# Nanobody mutations against a ubiquitin-like domain-containing protein

The target is a ubiquitin-like domain-containing protein from Sordariomyceta.

Target sequence: MSGSDENGSPGSAPSKPEEAQQTEHLNIKVTDNNNEVFFKIKRTTQLKKLMDAFCERQGKAPSSVRFLFDGSRVQATDSPDTLDMQDGDTLEVHQEQIGGSA

Starting nanobody, numbered sequentially along the chain: QVQLQESGGGLVQAGGSLRLSCTTSGFTFNLYPMSWFRQAPGEEREFVGEIDDLIDETRYADSVKGRFTISRDNAKNTFYLQMNSLKTEDTAVYYCARRREQISSYPYPESYGPWGQGTQVTVSS

Here is the predicted structure of the unmutated complex.
Amino acid sequence: MSGSDENGSPGSAPSKPEEAQQTEHLNIKVTDNNNEVFFKIKRTTQLKKLMDAFCERQGKAPSSVRFLFDGSRVQATDSPDTLDMQDGDTLEVHQEQIGGSA
Amino acid sequence: QVQLQESGGGLVQAGGSLRLSCTTSGFTFNLYPMSWFRQAPGEEREFVGEIDDLIDETRYADSVKGRFTISRDNAKNTFYLQMNSLKTEDTAVYYCARRREQISSYPYPESYGPWGQGTQVTVSS
């Protein structure tokens, strides 16, 4: 049950430089069944803004989808900081189950 | 429906200043990067600058850095291009545009739309 967050590439992997700590911005991939969209956002920006931007671009009602990070639902008040996201992380978009299906 | 409308162009002497406006409607203004481009006769559209509210960042083409400033007024759905220290080579039709996607950091005109109709800026010597 050891952690799986290790750099397995000896000598060629880019380390997490201090540059990552200095930037307030992350590149986040947002993907659904049909599309990948990349957003650059500030670490403190509420993810509602990103989720609203994705929905507007894709012609989706925000209530028709949910966004997941690491399998957990992203809340409107979350930010990259509150979710401890890193540059290059992915949000997955899934259809919302309207009507309370089993 | 999405609309962008530039205004504020005109004739100005070299060294002068001019402020352009881009009024928008039909979309949520601060959810998109918004840009200024310009086009001189016989040339392709050239990136001038862009404001991106998702990252609180404004960037400029090297040819205009230090002379041009982008700002915005969300209550009026308008963003601006303040042009100072104008040169004859700044003569062009200026367009505002909405960025559609962030597929690439390079500002290819194909990544933008819709566009405004343009406003002419003429800088005389």
């Amino acid at each position: 049950m050891s952690g799986s967050d290790e750099n397995g590439s000896p000598g060629s992997a880019p380390s997490k430089p201090e540059e990552a700590q200095q930037t307030e911005h992350l590149n986040i991939k947002v993907t659904d069944n049909n599309n990948e969209v990349f957003f650059k956002i500030k670490r403190t920006t509420q993810l509602k803004k990103l989720m609203d931007a994705f929905c507007e671009r894709q012609g989706k009602a925000p209530s028709s989808v949910r966004f997941l990070f690491d399998g957990s639902r992203v809340q409107a008040t979350d930010s990259p900081d509150t979710l401890d996201m890193q540059d290059g992380d992915t949000l997955e978009v899934h259809q919302e189950q309207i009507g309370g299906s089993a | 429906q999405v609309q962008l409308q530039e205004s504020g162009g005109g004739l100005v002497q070299a060294g002068g200043s001019l402020r352009l406006s881009c009024t928008t409607s039909g979309f949520t203004f601060n959810l998109y990067p918004m840009s200024w481009f310009r086009q001189a006769p016989g040339e392709e559209r050239e990136f001038v600058g862009e404001i991106d509210d998702l990252i609180d960042e404004t960037r400029y083409a090297d040819s205009v850095k230090g002379r041009f400033t982008i700002s915005r007024d969300n209550a009026k759905n308008t963003f601006y291009l303040q042009m100072n220290s104008l040169k004859t080579e700044d003569t062009a039709v200026y367009y505002c545009a909405r960025r559609r996607e962030q597929i690439s950091s390079y500002p290819y005109p194909e990544s933008y739309g819709p566009w405004g109709q343009g406003t002419q800026v003429t800088v005389s010597s």

All structures and outcomes here come from computer predictions of the binding interface, not from measurements.

## Trial 1

The starting design, our first lead, has no reliable predicted placement on the target, so its contacts are unknown. What happens when it receives L31→Q in CDR1, L54→F in CDR2 and R100→W in CDR3?

Predicted affinity decreases, and the placement stays uncertain. One leucine turns polar, two aromatic side chains appear and a positive charge goes, but these effects cannot be separated.

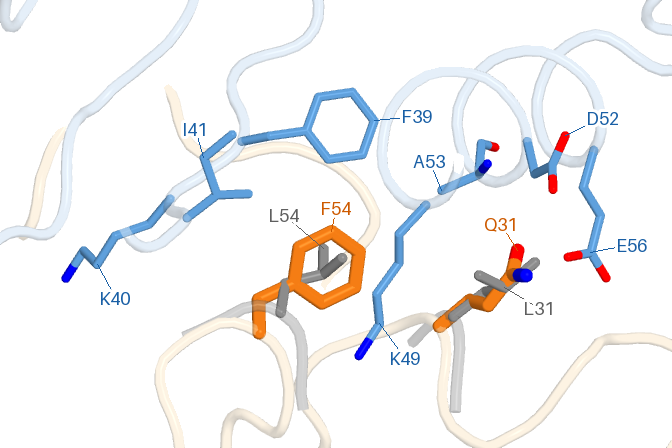
Binder L54→F and L31→Q with target F39, K40, I41, K49, D52, A53 and E56; old side chains are gray, new ones orange and target residues blue. Here and below, any dashes link polar atoms that lie close in one sampled model; some don't hold up in repeat predictions, and the text doesn't count them.

## Trial 2

How does the starting nanobody respond to Y32→K, which trades an aromatic ring in CDR1 for a flexible, positively charged chain?

Predicted binding is reduced, so tyrosine stays. Neither version settles convincingly on the target, leaving no contacts to explain the difference.

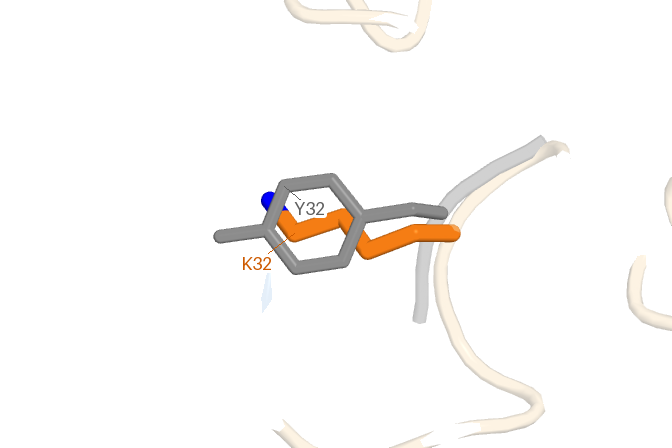
Binder Y32→K, with the old binder overlaid on the new pose and no target residue close enough to draw.

## Trial 3

What if the same binder position becomes small and neutral, through Y32→A?

Predicted affinity decreases here too, again without a dependable pose. Since lysine and alanine both fall short, the loss of tyrosine may matter more than what replaces it.

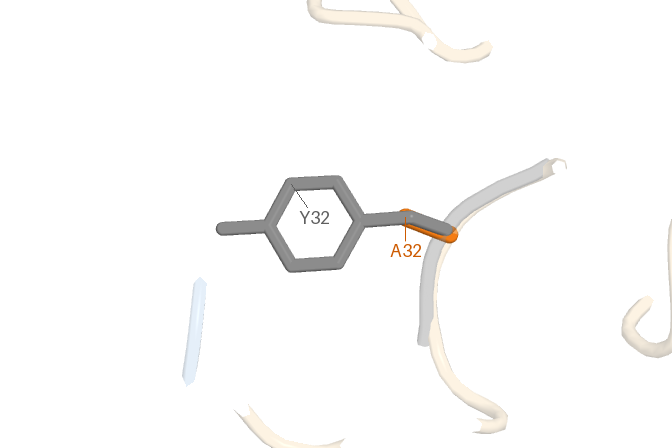
Binder Y32→A, with the old binder overlaid on the new pose and no target residue in range.

## Trial 4

In the binder's CDR3, E101→Y replaces a negative charge with an aromatic ring. Which way does the prediction move?

Predicted binding is reduced, and glutamate is retained. Neither side chain has identifiable target partners, so the cause remains open.

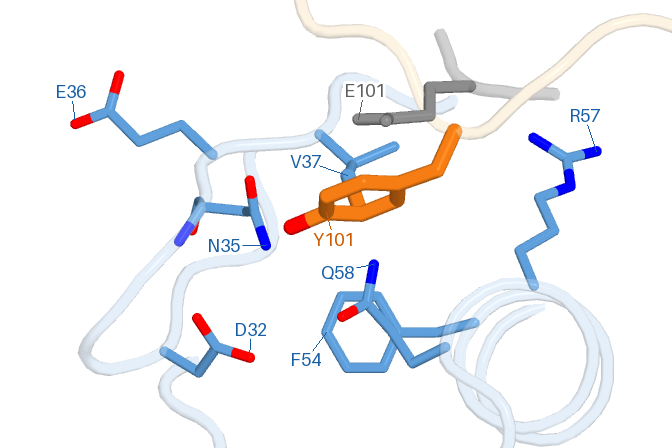
Binder E101→Y near target residues including E36, V37, F54 and R57, with the old binder overlaid on the new pose.

## Trial 5

What follows from I55→Y, which puts a larger, more polar side chain in place of a branched hydrocarbon in CDR2?

The result is a decrease in predicted affinity. Extra bulk could be responsible, but the complex is too uncertain to show that.

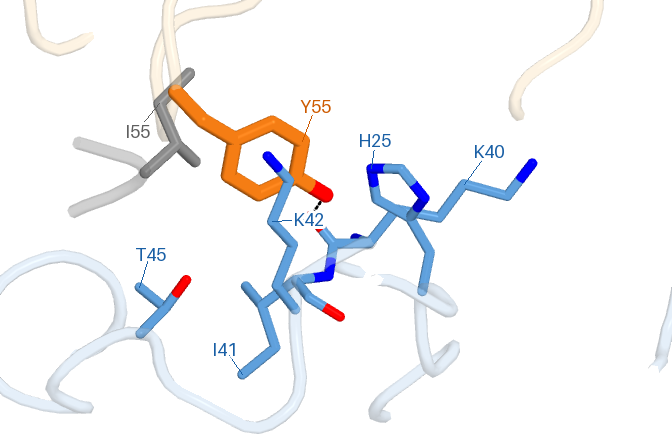
Binder I55→Y with target H25, K40, I41, K42 and T45.

## Trial 6

T28→L in CDR1 and Q102→M in CDR3 make two polar positions hydrophobic, while E101→R reverses a CDR3 charge. How does the combination fare?

It reduces predicted binding and is set aside. With three simultaneous mutations and no trustworthy placement, none can be singled out.

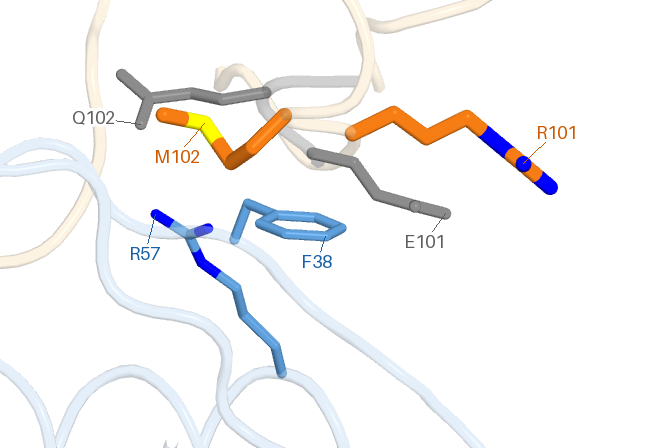
Binder Q102→M and E101→R with target F38 and R57, the old binder overlaid on the new pose.

## Trial 7

What does a lone charge reversal in CDR2, D53→K, do to the starting design?

Predicted affinity decreases, so the start remains the current lead. Lysine might be repelled by a positive charge on the target, although no firm contacts support this inference.

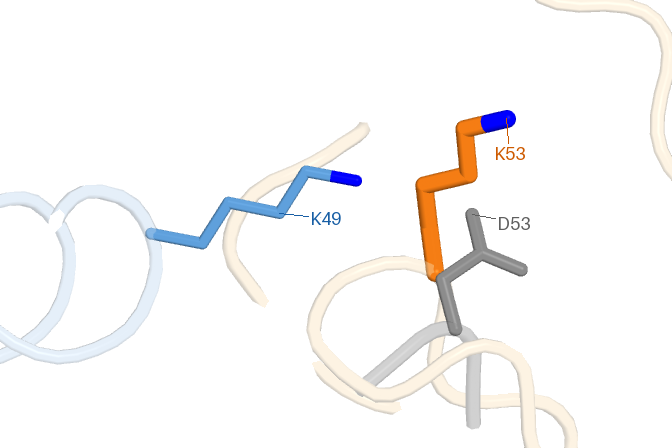
Binder D53→K with target K49.

## Trial 8

F29→I shrinks a hydrophobic side chain in CDR1, while S111→D and G113→D add negative charges to CDR3. None of the old residues has known contacts. What is the effect?

Predicted affinity increases, and this variant becomes the current lead. The nanobody now has a credible placement, yet none of the three new residues touches the target consistently. They may act through loop shape or overall charge, and the credit belongs to the group.

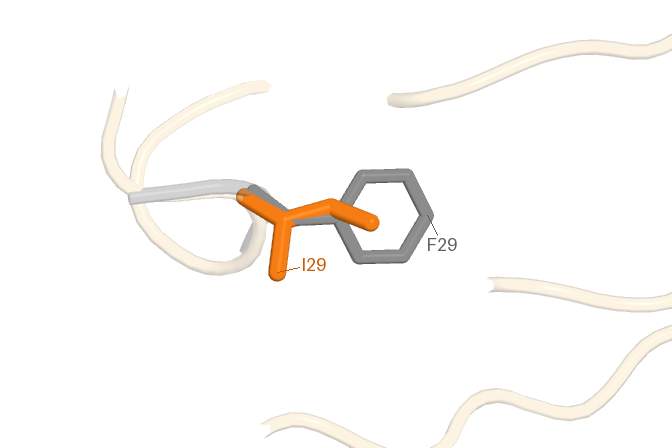
Binder F29→I, with no target residue close enough to draw.

## Trial 9

In CDR2, D56 rests against target K42 and forms a salt bridge with it, while binder E57 lies against target H25. What happens with D56→E, E57→N and S105→W, the last at a CDR3 position without lasting contact?

Predicted binding is reduced, and the current lead stands. The variant's placement is uncertain. Glutamate keeps aspartate's charge but reaches farther, which might disturb the salt bridge; the shorter asparagine or bulky tryptophan could equally be responsible.

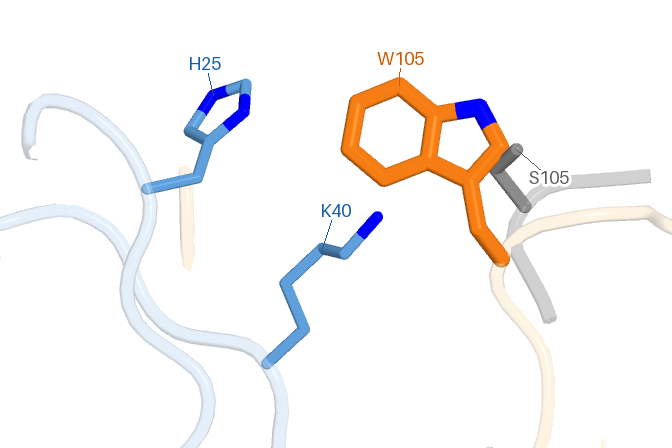
Binder S105→W with target H25 and K40, the variant overlaid on the earlier pose.

## Trial 10

N30 in CDR1 makes no persistent target contact. Does N30→D, adding negative charge at nearly the same size, make a difference?

Predicted binding is improved, and the mutation joins the current lead. Binder D30 forms a salt bridge with K49 on the target's helix. That pairing, unavailable to neutral asparagine, is the likely source of the gain.

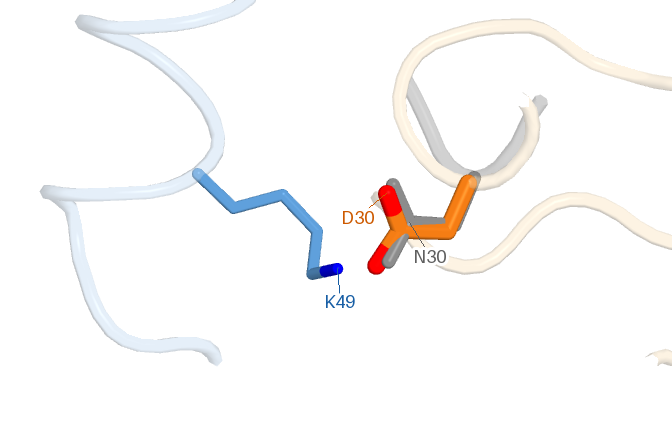
Binder N30→D with target K49.

## Trial 11

In the current lead, Y32 of CDR1 lies against target E56 and hydrogen-bonds to it. What comes of Y32→F, which keeps the ring without its hydroxyl?

Predicted affinity decreases, so tyrosine is kept. The variant cannot be placed with confidence. Phenylalanine's side chain cannot donate a hydrogen bond to glutamate, suggesting that the ring alone is insufficient.

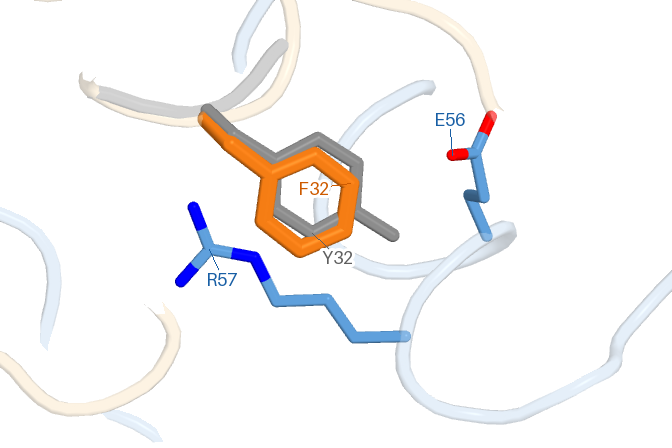
Binder Y32→F with target E56 and R57, the variant overlaid on the earlier pose.

## Trial 12

How does Y32→D fare, placing a short acidic side chain where the binder's tyrosine meets target E56?

Predicted binding is greatly reduced, and the mutation is dropped. No reliable pose remains. Aspartate probably forfeits both the ring's packing and the hydrogen bond, and it may also repel target E56.

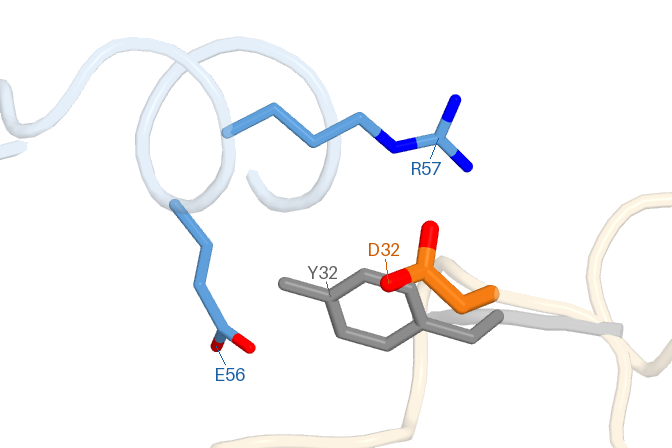
Binder Y32→D with target E56 and R57, the variant overlaid on the earlier pose.

## Trial 13

P107 in CDR3 has no regular contact with the target. What happens when P107→G exchanges this rigid residue for the most flexible one?

Predicted affinity increases greatly, making this the current lead. G107 has no regular contact either, but other residues in its loop gain some. Binder Q102 now packs against target F39 and hydrogen-bonds to the backbone of target K40, while binder I103 also settles against K40. Removing proline's backbone constraint plausibly lets CDR3 fit along this target strand.

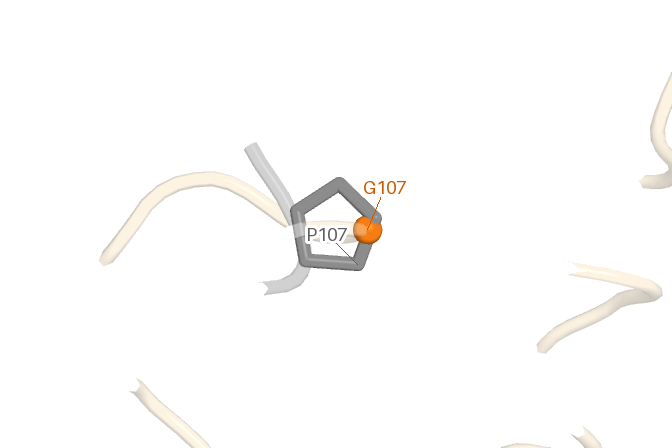
Binder P107→G, with no target residue within drawing distance.

## Trial 14

I103 in CDR3 sits against target F38 and K40. What is the effect of I103→T, which keeps the branching in a smaller, polar side chain?

Predicted affinity decreases sharply, and isoleucine stays. T103 holds no consistent contact. Binder I55 also loses a backbone hydrogen bond to target H25, and binder D56 and Q102 stop packing against target K42 and F39, respectively. Binder R72 ends up near target K49, a like charge. Isoleucine's hydrophobic contact therefore seems to steady the wider interface.

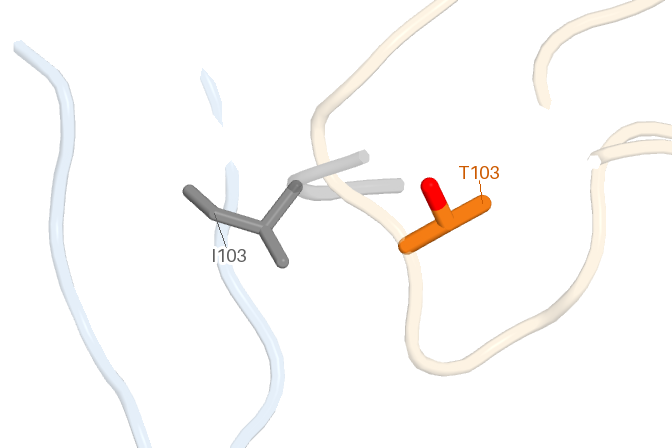
Binder I103→T, with the old binder overlaid on the new pose and no target residue in range.

## Trial 15

Binder D30 pairs with target K49, and binder I103 touches target F38 and K40. In CDR2, I55 nestles against target H25, K40 and I41, its backbone hydrogen-bonding to H25. What do D30→S, I55→A and I103→S do together?

They strongly reduce predicted binding and are not carried forward. The placement becomes unreliable. Removing a charge and trimming two hydrophobic side chains probably weakens all three loops' contacts, though each mutation's share is unknown.

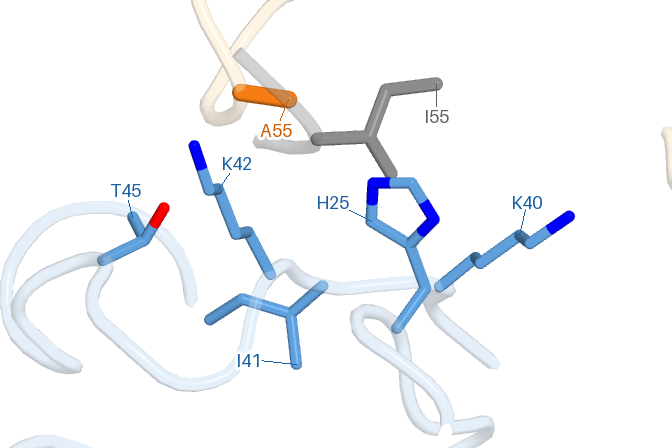
Binder I55→A with target H25, K40, I41, K42 and T45, the variant overlaid on the earlier pose.

## Trial 16

What about I103→G alone, leaving no side chain at the CDR3 position that meets target F38 and K40?

There is a large decrease in predicted affinity, so the current lead holds. G103 only grazes target F38. In CDR2, D56 loses its packing and salt bridge with target K42, and E57 no longer packs against target H25. As with threonine, the disruption reaches another loop, supporting the idea that isoleucine is an anchor.

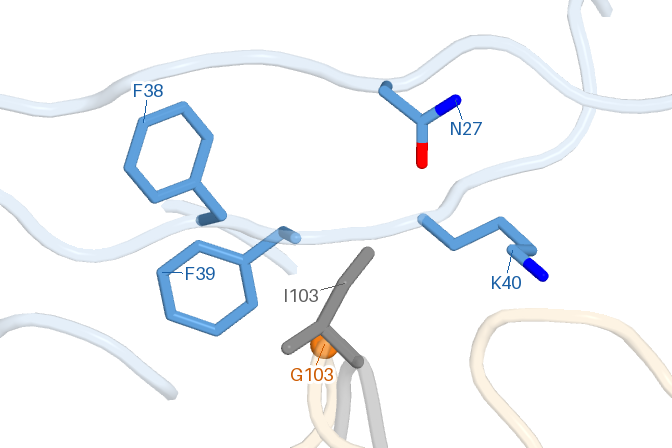
Binder I103→G with target N27, F38, F39 and K40.

## Trial 17

P33 in CDR1 just brushes target R57. Binder I55 contacts target H25, K40 and I41, while binder Q102 lies against target F39 and K40, hydrogen-bonding to the latter's backbone. How do P33→Y, I55→T and Q102→W change the prediction?

Predicted binding is much reduced, and none is kept. The complex loses its well-defined arrangement. Two large rings might crowd the interface, and threonine offers less hydrophobic surface, but the trial isolates neither explanation.

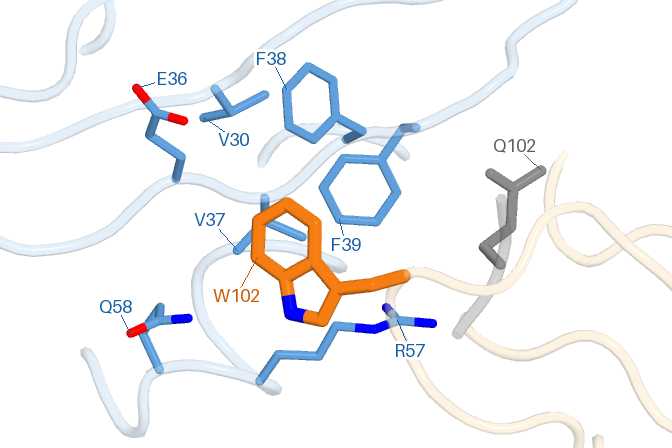
Binder Q102→W near target residues including V37, F38, F39 and R57, the variant overlaid on the earlier pose.

## Trial 18

Binder Y32 now rests against target E56 and R57, still hydrogen-bonding to E56. What results from Y32→Q, which offers a neutral hydrogen-bonding group on a flexible chain?

Predicted affinity decreases steeply, and tyrosine remains. Q32 makes no lasting contact, binder L31 loses its backbone hydrogen bond to target R57, and binder L54 leaves target L50. A new salt bridge between binder E101 and target R57 does not compensate. Together, the mutations at this position suggest that both ring and hydroxyl matter.

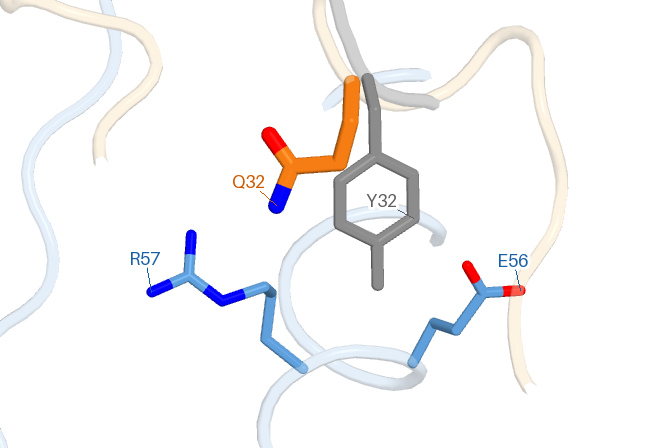
Binder Y32→Q with target E56 and R57.

## What the predictions favor

The best design overall comes from trial 13. It carries F29→I, N30→D, P107→G, S111→D and G113→D, with a confidently modelled interface and far higher predicted affinity than the start.

Final sequence: QVQLQESGGGLVQAGGSLRLSCTTSGFTIDLYPMSWFRQAPGEEREFVGEIDDLIDETRYADSVKGRFTISRDNAKNTFYLQMNSLKTEDTAVYYCARRREQISSYGYPEDYDPWGQGTQVTVSS

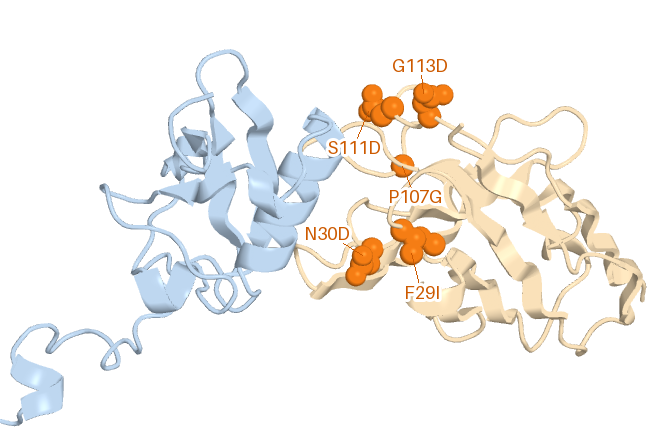
The whole final complex, with the target pale blue, the binder pale orange and side chains that differ from the start as orange spheres.

Against the target's helix, the predictions favor tyrosine at binder position 32, its ring against target E56 and R57 and its hydroxyl available to E56. Aspartate at binder position 30 suits target K49. Binder T28 adds hydrogen bonds to target E56, and binder L31 covers target D52, A53 and E56, though neither was mutated alone.

In CDR2, the modelled interface uses aliphatic side chains flanked by acidic ones. Binder L54 fits among target F39, I41, K49 and L50, and binder I55 lies against target H25, K40 and I41. Around them, binder D53, D56 and E57 meet target K49, K42 and H25, respectively.

Along the target strand from F38 to K40, the predictions favor hydrophobic isoleucine at binder position 103, beside a glutamine at 102 that hydrogen-bonds to the target backbone. Glycine at binder position 107 appears to help both engage.

The predictions argue against proline at binder position 107, a positive charge at 53, tyrosine at 55, a small or polar side chain at 103, and giving up either the ring or the hydroxyl at 32.